The target is large ribosomal subunit protein uL16c from Mesangiospermae.

Target sequence: MSFMLSPKRTKFRKEHRGRMRGIASQGSRISFGRYALQALEPAWITSRQIEAGRRAMTRNIRRGGKIWVRIFPDKPVTVRSTETRMGSGKGSPEYWVAVVKPGTILYEMGGVAENIARKAISIAGSKMPIRTQFIISDSDSE

Starting binder sequence: MSEEELYEKIEKKVLEGAREFLKESKGGNTTAKSDYLSPDILFWAKFRKEEGSKKLRVRVFYEYEDGSAGIEDREYEIKEIEEEEQ

The two are predicted to dock like this:
Amino acid sequence: MSFMLSPKRTKFRKEHRGRMRGIASQGSRISFGRYALQALEPAWITSRQIEAGRRAMTRNIRRGGKIWVRIFPDKPVTVRSTETRMGSGKGSPEYWVAVVKPGTILYEMGGVAENIARKAISIAGSKMPIRTQFIISDSDSE
Amino acid sequence: MSEEELYEKIEKKVLEGAREFLKESKGGNTTAKSDYLSPDILFWAKFRKEEGSKKLRVRVFYEYEDGSAGIEDREYEIKEIEEEEQ
Repeated sequence: MSFMLSPKRTKFRKEHRGRMRGIASQGSRISFGRYALQALEPAWITSRQIEAGRRAMTRNIRRGGKIWVRIFPDKPVTVRSTETRMGSGKGSPEYWVAVVKPGTILYEMGGVAENIARKAISIAGSKMPIRTQFIISDSDSE
Repeated sequence: MSEEELYEKIEKKVLEGAREFLKESKGGNTTAKSDYLSPDILFWAKFRKEEGSKKLRVRVFYEYEDGSAGIEDREYEIKEIEEEEQ
């Protein structure tokens, strides 16, 4: 059993060099909004965790603001089952992750008051598997 | 959902996201959008535009509940996206 996936619909994954080199300078600073959630620790954050954070923020700002997602879960993770038979078994991808480093901006938010943004971003941070912090754009990031 | 329905939904979401991104982009920026295409399919699109480029690059990703996924890279002419808006 050497196939990795293909349950219903899939496309062959391609190598893409742009993300591996071009992210560092944009991944650590606010580019779109006024408020952001920033990672303090390295992690692999799953696609479901990212979406959960996004949905939580959307629910908390209703329709008054805008949210930007700065990370993208395009790394597949294959987890070997403890039930994998010896000799030929390989695990299938179980989930997809975004690779995050300390300083990486996870989300940005704008078009809302600071107290609303702080609340929504705090809830999104609670969905993350690592410590995160709320930051503010423009010379006011203190 | 059928394969054709899947691709139709993906195309609509990509175009909607692309238009929004182009209104907000200052060049050299990247952002992502996500949504469910169906209860069991999570969609992502990553938008990127180089400064001064007439082209928008999009990476489309869709993931099923079991972790299987498809990734597709696309490139669009920005003028075509803006014209189709109307």

All structures and effects on binding described here come from a prediction model, and none has been measured in a laboratory.

The first mutant of the binder, p.Asn29Ile/p.Ser68Tyr, ranks about level with the starting design. Asn29, in a binder loop, rests against target Phe32; isoleucine keeps that contact and also reaches target Ser31 as the pose shifts. Binder position 68, on strand 4, has no steady partner as either serine or tyrosine. The added hydrophobic surface brings no evident gain, so the starting design remains the parent sequence.

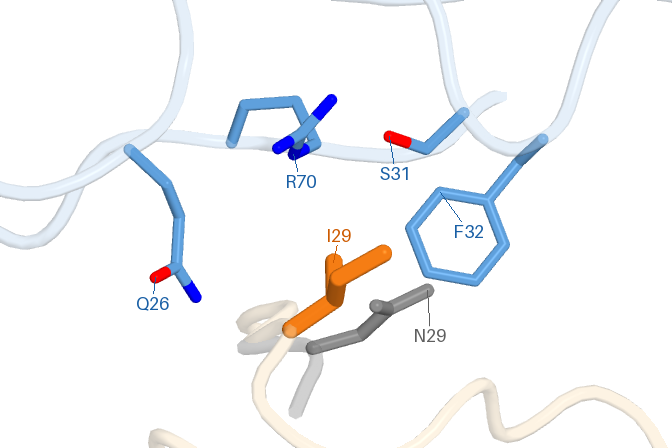
The swap p.Asn29Ile near target Gln26, Ser31, Phe32 and Arg70, with the old side chain in gray, the new one in orange and target residues in blue. These views use one predicted model apiece and draw its polar contacts as dashes; the description keeps to bonds found in a majority of the models.

The mutant p.Glu24Trp/p.Arg59Leu/p.Asp73Ser is disfavored by the calculation. In the parent sequence, Glu24 on helix 1 forms a salt bridge with target Lys66 and a hydrogen bond to target Trp68. Binder Arg59 on strand 3 lies against target Phe72 and pairs with target Asp74, while binder Asp73 has no lasting contact. The mutant cannot be placed with confidence. Removing the charges behind both salt bridges is a plausible cause, though the swaps cannot be judged separately.

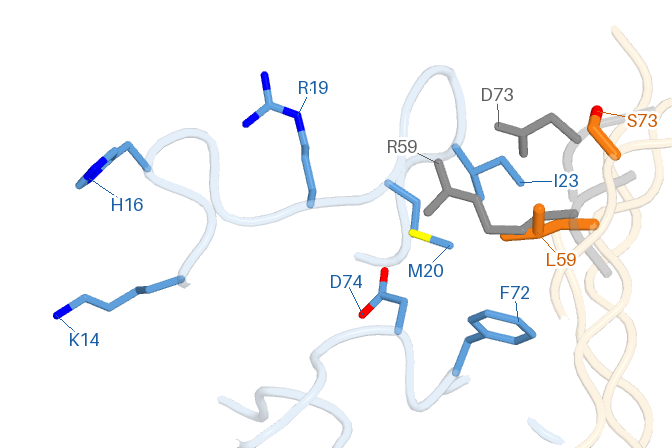
The swaps p.Arg59Leu/p.Asp73Ser, with target residues including Met20, Phe72 and Asp74.

With p.Ala32Tyr/p.Glu65Ala, the design comes out behind in the prediction. Ala32 on binder strand 1 makes a backbone-to-backbone hydrogen bond with target Val69 and nestles against that residue and target Phe72. Binder Glu65, in a loop, only grazes target Arg48. No reliable pose emerges, but a large, rigid ring may be hard to accommodate where the two backbones meet.

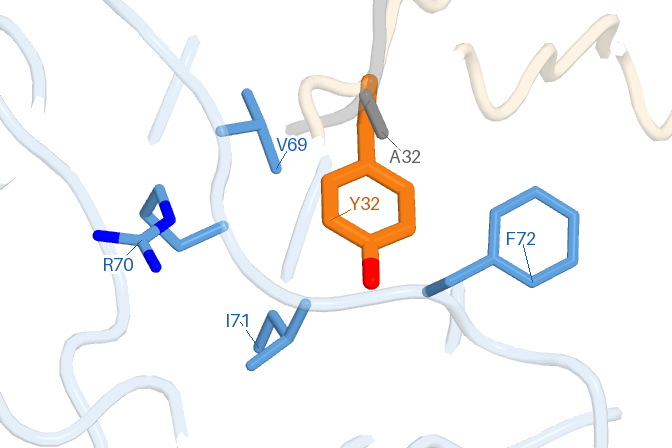
The swap p.Ala32Tyr beside target Val69, Arg70, Ile71 and Phe72.

The single swap p.Leu15Ile leaves the ranking essentially unchanged. Neither isomer at this helix 1 position holds a steady contact with the target. The pose moves and binder Ile71 loses touch with target Arg13, apparently at little cost. The parent sequence keeps its leucine.

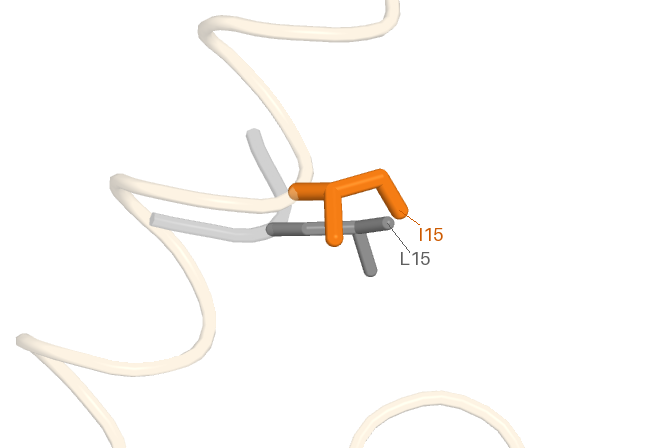
The swap p.Leu15Ile, with no target residue near enough to be drawn.

Next, p.Asp66Gly/p.Ala69Gly scores below the parent sequence. The binder's loop residue Asp66 only brushes target Glu94, whereas its Ala69, on strand 4, sits against target Trp96. The model finds no dependable placement for the mutant. Glycine removes the methyl group that meets the indole ring, and a pair of glycines may also loosen the loop and adjoining strand.

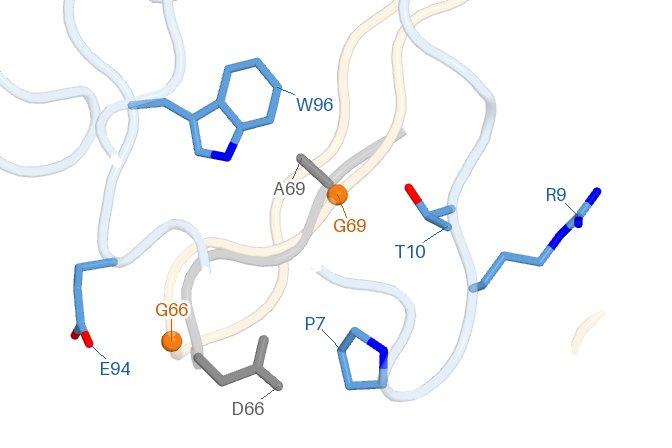
The mutant p.Asp66Gly/p.Ala69Gly laid onto the earlier design's pose, with target residues including Glu94 and Trp96.

The modelled interaction gets weaker with p.Tyr36Pro/p.Leu42Asp/p.Arg48His. Binder Tyr36 on strand 1 hydrogen-bonds to target Arg48 and leans on target Glu51, and binder Leu42 on strand 2 covers target Ser47 and Glu51. The binder's own Arg48 has no steady contact. The new pose is uncertain, but there are likely liabilities: proline tends to disrupt a strand, and aspartate puts a negative charge where leucine met a glutamate.

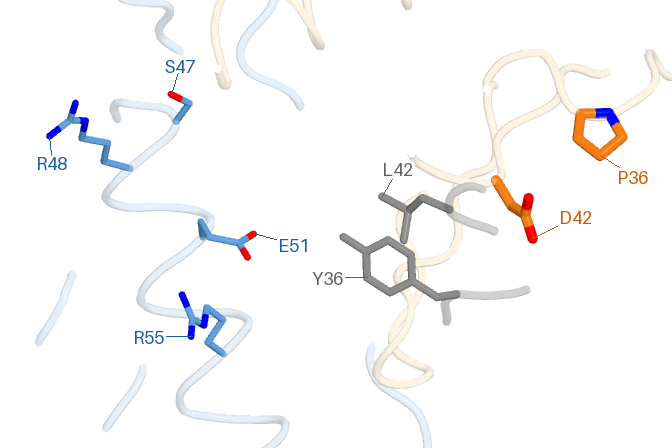
The swaps p.Tyr36Pro/p.Leu42Asp with target Ser47, Arg48, Glu51 and Arg55.

For p.Asp66Thr/p.Ser68Met, the calculation shows no real preference over the parent sequence. Binder Asp66 is at the fringe of the interface, scarcely reaching target Glu94, and binder Ser68 has no regular partner, so there may be little to lose. The mutant's placement is too uncertain to assign new contacts, and neither swap is kept.

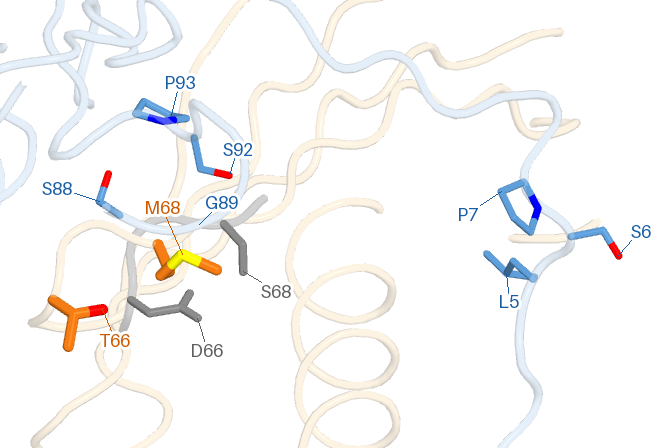
The swaps p.Asp66Thr/p.Ser68Met, with target residues including Leu5, Pro7, Ser92 and Pro93.

The mutant p.Thr30Gln/p.Trp44Val/p.Asp73Tyr ranks lower. Trp44 on binder strand 2 occupies a largely hydrophobic patch formed by target Ser47, Ile50, Val69, Phe72 and Pro73. Binder Thr30 only skims target Phe32 and Arg70, and binder Asp73 makes no consistent contact. Valine may be too small to cover the patch, although the accompanying swaps and the lack of a trustworthy pose leave this unsettled.

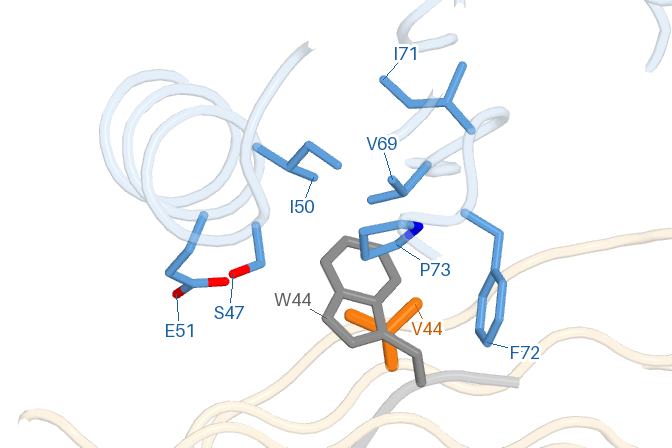
The swap p.Trp44Val among target residues including Ile50, Val69, Phe72 and Pro73.

On its own, p.Thr31Ser comes out behind in the prediction. Thr31 on binder strand 1 touches target Phe32 and hydrogen-bonds to the backbone of target Val69. Serine retains the hydroxyl, yet the model no longer settles on a pose. This suggests that threonine's methyl group matters, through packing or through the preference of branched side chains for strands.

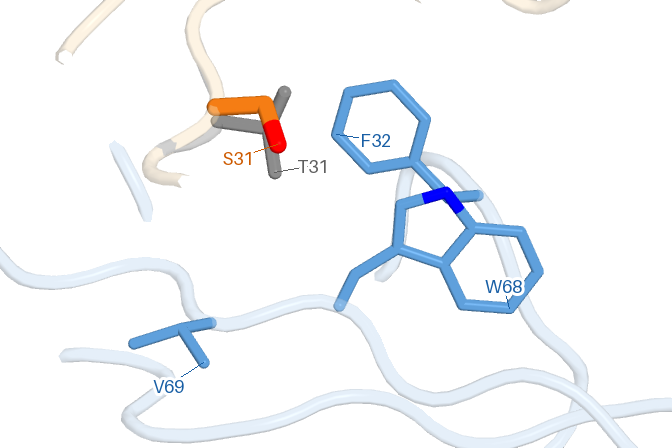
The swap p.Thr31Ser next to target Phe32, Trp68 and Val69.

The calculation disfavors p.Arg59Lys/p.Ala69Ile. Binder Arg59 both contacts target Phe72 and forms a salt bridge with target Asp74; lysine keeps the charge but lacks the flat guanidinium group that suits such a pair of partners. Isoleucine at binder position 69 adds bulk where alanine already meets target Trp96. Either could be responsible, and there is no convincing pose to distinguish them.

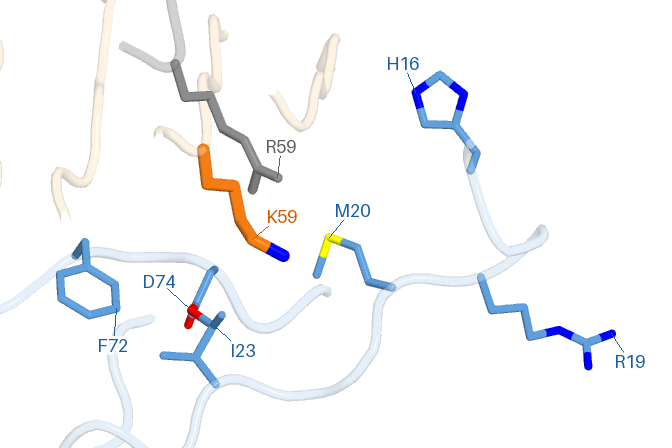
The swap p.Arg59Lys, with target residues including Met20, Ile23, Phe72 and Asp74.

The pair p.Asp66Val/p.Ile71Met scores below the parent sequence. Ile71 on binder strand 4 lies against target Arg13, Asp74 and Trp96, while binder Asp66 hardly engages target Glu94. The mutant has no reliable pose. Flexible methionine may support the strand less well than isoleucine, or valine may fit the loop less well than aspartate.

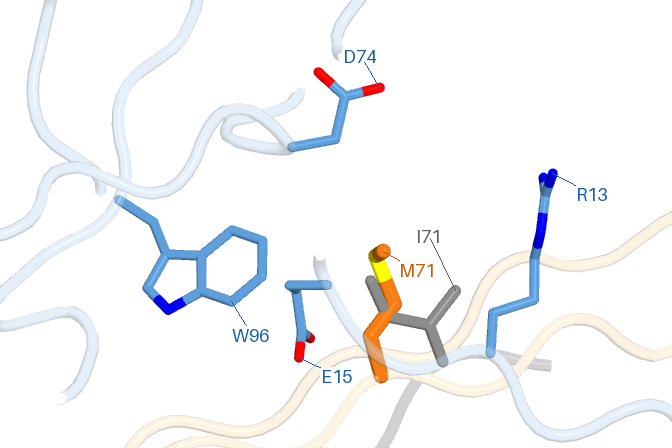
The swap p.Ile71Met with target Arg13, Glu15, Asp74 and Trp96.

With p.Trp44Phe alone, the modelled interaction gets far stronger. The pose shifts, and the smaller ring on binder strand 2 retains the contacts with target Ser47, Ile50, Phe72 and Pro73 while giving up target Val69. The contacts alone do not explain so large a gain. One reading is that phenylalanine covers the patch, as valine may not, while letting the sheet seat more comfortably than tryptophan does. This mutant becomes the parent sequence.

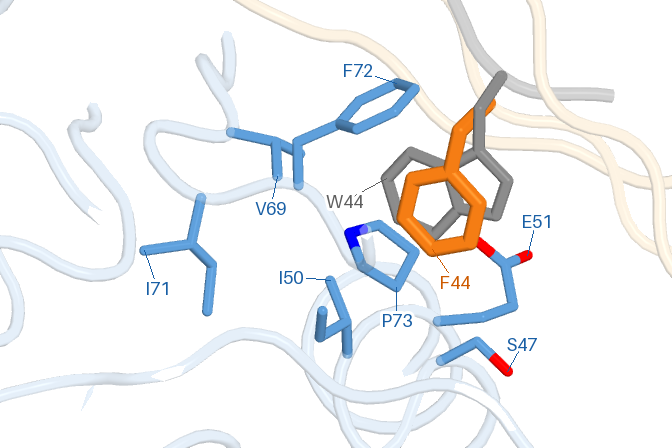
The swap p.Trp44Phe among target residues including Ser47, Ile50, Val69, Phe72 and Pro73.

Against that parent sequence, p.Ala45Ile/p.Glu63Asn ranks far lower. Glu63 on binder strand 3 hydrogen-bonds to target Ser47 and lies along target Trp96, whereas binder Ala45 on strand 2 has only a glancing contact with target Phe72. The shorter, neutral asparagine may fail to span both partners of the glutamate. With no secure pose, harm from the bulkier residue at 45 is also possible.

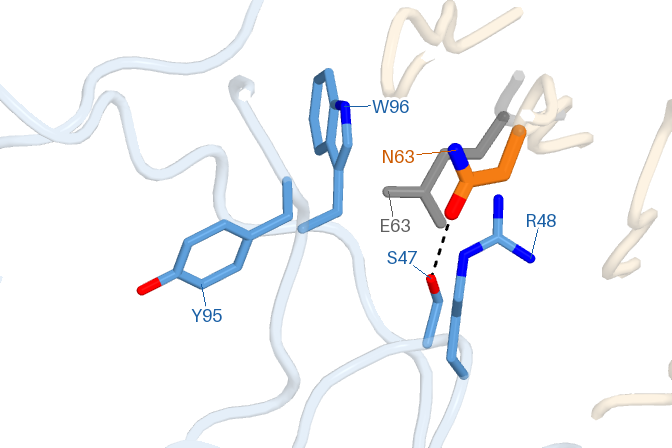
The swap p.Glu63Asn near target Ser47, Arg48, Tyr95 and Trp96.

The swap p.Phe61Val is strongly disfavored by the calculation. Phe61 on binder strand 3 spans target Phe72, Pro73 and Trp96, and valine no longer reaches the proline. As the pose shifts, binder Asn29 leaves target Phe32, binder Thr31 loses its hydrogen bond to target Val69, and the backbone of binder Tyr64 loses its bond to target Arg48. The ring therefore seems to help position the whole sheet.

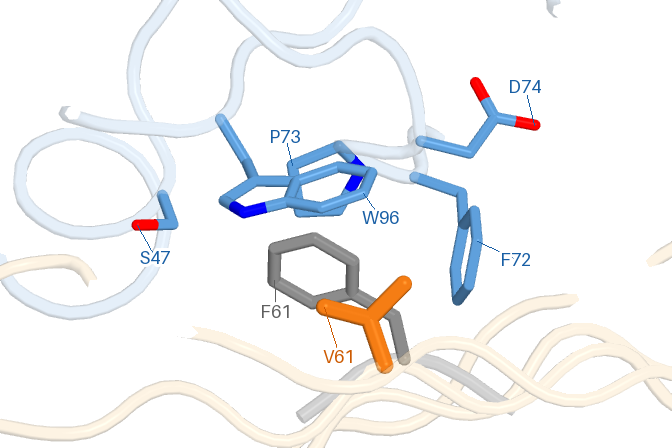
The swap p.Phe61Val with target Ser47, Phe72, Pro73, Asp74 and Trp96.

The mutant p.Glu84Gln comes out about even in the prediction. Position 84 lies on binder helix 2, near the C terminus, and neither side chain engages the target steadily here. Although the pose moves, the charge appears to matter little, and the parent sequence is unchanged.

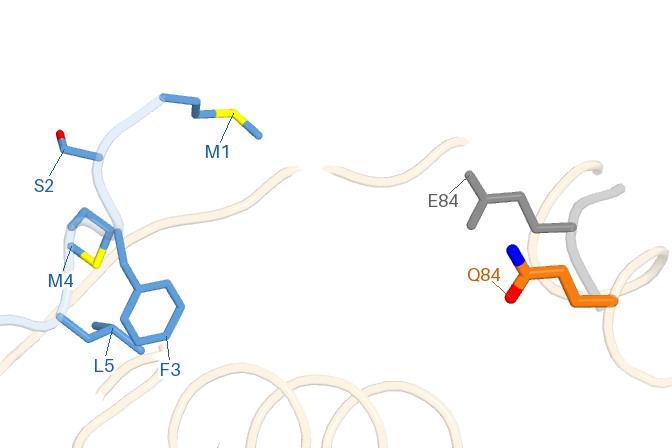
The swap p.Glu84Gln with target residues Met1 through Leu5.

The combination p.Tyr7Glu/p.Ser34Trp/p.Phe44Lys scores far below the parent sequence. Binder Tyr7 on helix 1 rests on target Lys8, binder Ser34 on strand 1 hydrogen-bonds to target Glu51 and Arg54, and binder Phe44 fills the hydrophobic patch. No credible pose is found. Burying lysine against target Ile50 and Phe72 is probably costly, and tryptophan is unlikely to reproduce serine's compact polar contacts, but each swap's share is unknown.

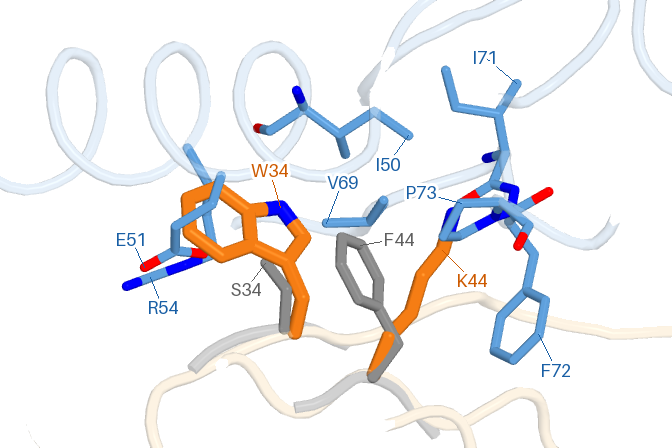
The swaps p.Ser34Trp/p.Phe44Lys laid onto the earlier design's pose, with target residues including Ile50, Glu51, Arg54 and Phe72.

The mutant p.Thr31Tyr/p.Ala32Ile is favored by the calculation. On binder strand 1, Tyr31 meets target Trp68 in place of threonine's contacts with target Phe32 and Val69. Binder Ile32 gives up alanine's backbone hydrogen bond but lies along target Val69, Arg70, Ile71 and Phe72.

In the shifted pose, binder Leu15 reaches target Phe3, and binder Lys26 and Tyr36 gain hydrogen bonds to the target's Phe32 backbone and Glu51, respectively. Binder Glu20 loses its salt bridge with target Lys66, and binder Glu24 parts from target Trp68. Broader nonpolar packing plausibly outweighs these losses, though neither swap can be credited alone. Both join Phe44 in the parent sequence.

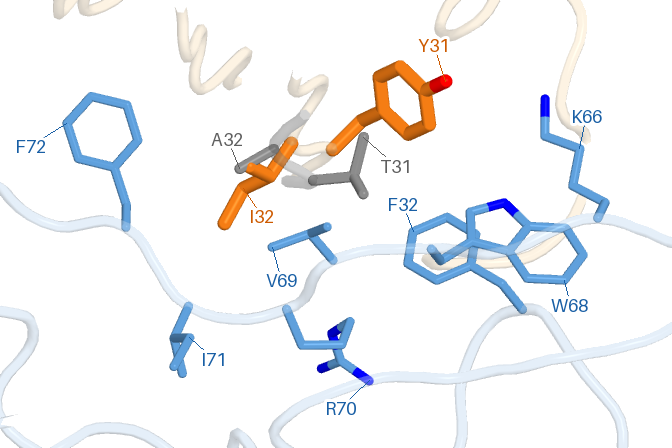
The swaps p.Thr31Tyr/p.Ala32Ile with target Phe32, Lys66 and Trp68 through Phe72.

With p.Ile32Val/p.Phe61Val, the modelled interaction gets much weaker. Binder Ile32 lines the target stretch from Val69 to Phe72, and binder Phe61 now contacts target Ser47, Phe72, Pro73 and Trp96. Both side chains shrink, and the mutant cannot be positioned reliably. Since p.Phe61Val alone is very damaging in the earlier parent sequence, it may account for the drop, leaving valine at 32 unjudged.

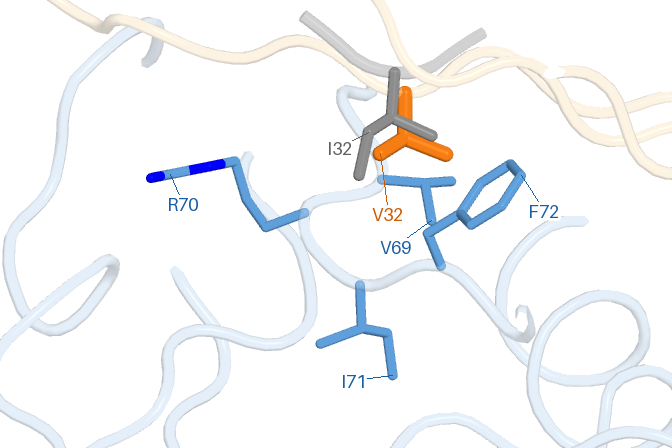
The swap p.Ile32Val beside target Val69, Arg70, Ile71 and Phe72.

The mutant p.Thr30Asp/p.Glu65Lys/p.Gly70Glu comes out ahead in the prediction. In the binder's loops, Asp30 only grazes target Phe32, as threonine does, and Lys65 merely brushes target Arg48, without the backbone hydrogen bond that Glu65 makes. Binder position 70 on strand 4 has no steady contact before or after.

The pose shifts so that binder Asn29 meets target Phe32 and binder Ser34 hydrogen-bonds to target Glu51, although binder Asp35 comes close to that same negative charge. The contacts recently gained by binder Leu15, Lys26 and Tyr36 are lost. Direct contacts do not explain the improvement; replacing a strand glycine may steady the sheet. All three swaps are carried forward.

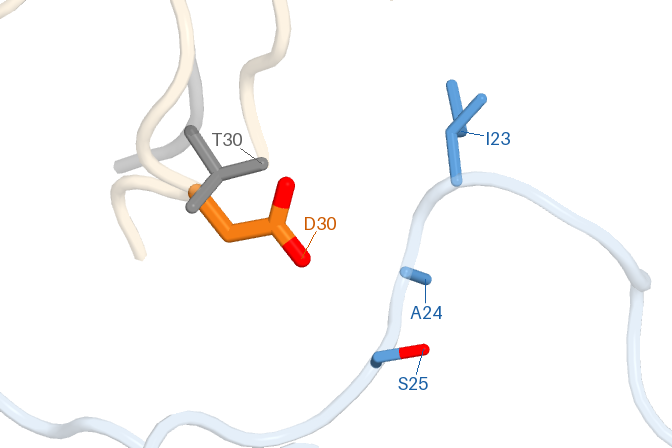
The swap p.Thr30Asp near target Ile23, Ala24 and Ser25.

The best design overall carries p.Thr30Asp/p.Thr31Tyr/p.Ala32Ile/p.Trp44Phe/p.Glu65Lys/p.Gly70Glu. It ranks far higher than the starting design, and its interface is predicted with confidence.

Final binder sequence: MSEEELYEKIEKKVLEGAREFLKESKGGNDYIKSDYLSPDILFFAKFRKEEGSKKLRVRVFYEYKDGSAEIEDREYEIKEIEEEEQ

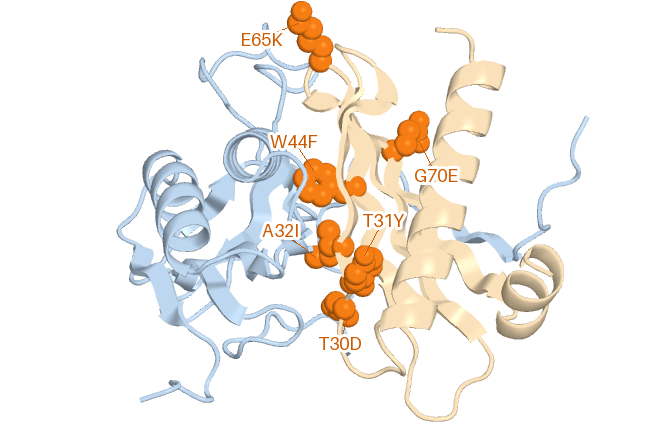
The whole final complex, with the target in pale blue, the binder in pale orange and side chains that differ from the start as orange spheres.

The predictions favor a binder sheet that presents aromatic rings to the target surface around Ile50, Phe72, Pro73 and Trp96. The clearest evidence comes from single swaps: phenylalanine is much preferred to tryptophan at binder position 44 and to valine at 61. Beside this core, an aromatic residue at binder position 31 and a branched hydrophobic one at 32 are favored as a pair. In the final model, Tyr31 contacts target Phe32 and Trp68 and hydrogen-bonds to target Lys66, while Ile32 follows target Val69 through Phe72.

Around the core, the favored designs keep matched polar partners, although these are varied only in combination. Binder Glu24 pairs with target Lys66, binder Arg59 with target Asp74, binder Ser34 with target Glu51 and Arg54, binder Tyr36 with target Arg48, and binder Glu63 with target Ser47. They also retain nonpolar Leu42 against the target helix, and Ala69 and Ile71 against target Trp96. The final model further joins the backbone of binder Asp73 and Glu75 to target Thr10 and Lys8, a feature whose value no mutant isolates.

The predictions argue against shrinking binder Phe61 to valine or placing serine at 31. More tentatively, they disfavor a small or charged residue at binder position 44, large rings at 32 or 34, acid at 42, a shorter side chain at 63, and new proline or glycine in the contacting strands. The swaps tried at binder positions 15, 29, 68 and 84 make little computed difference.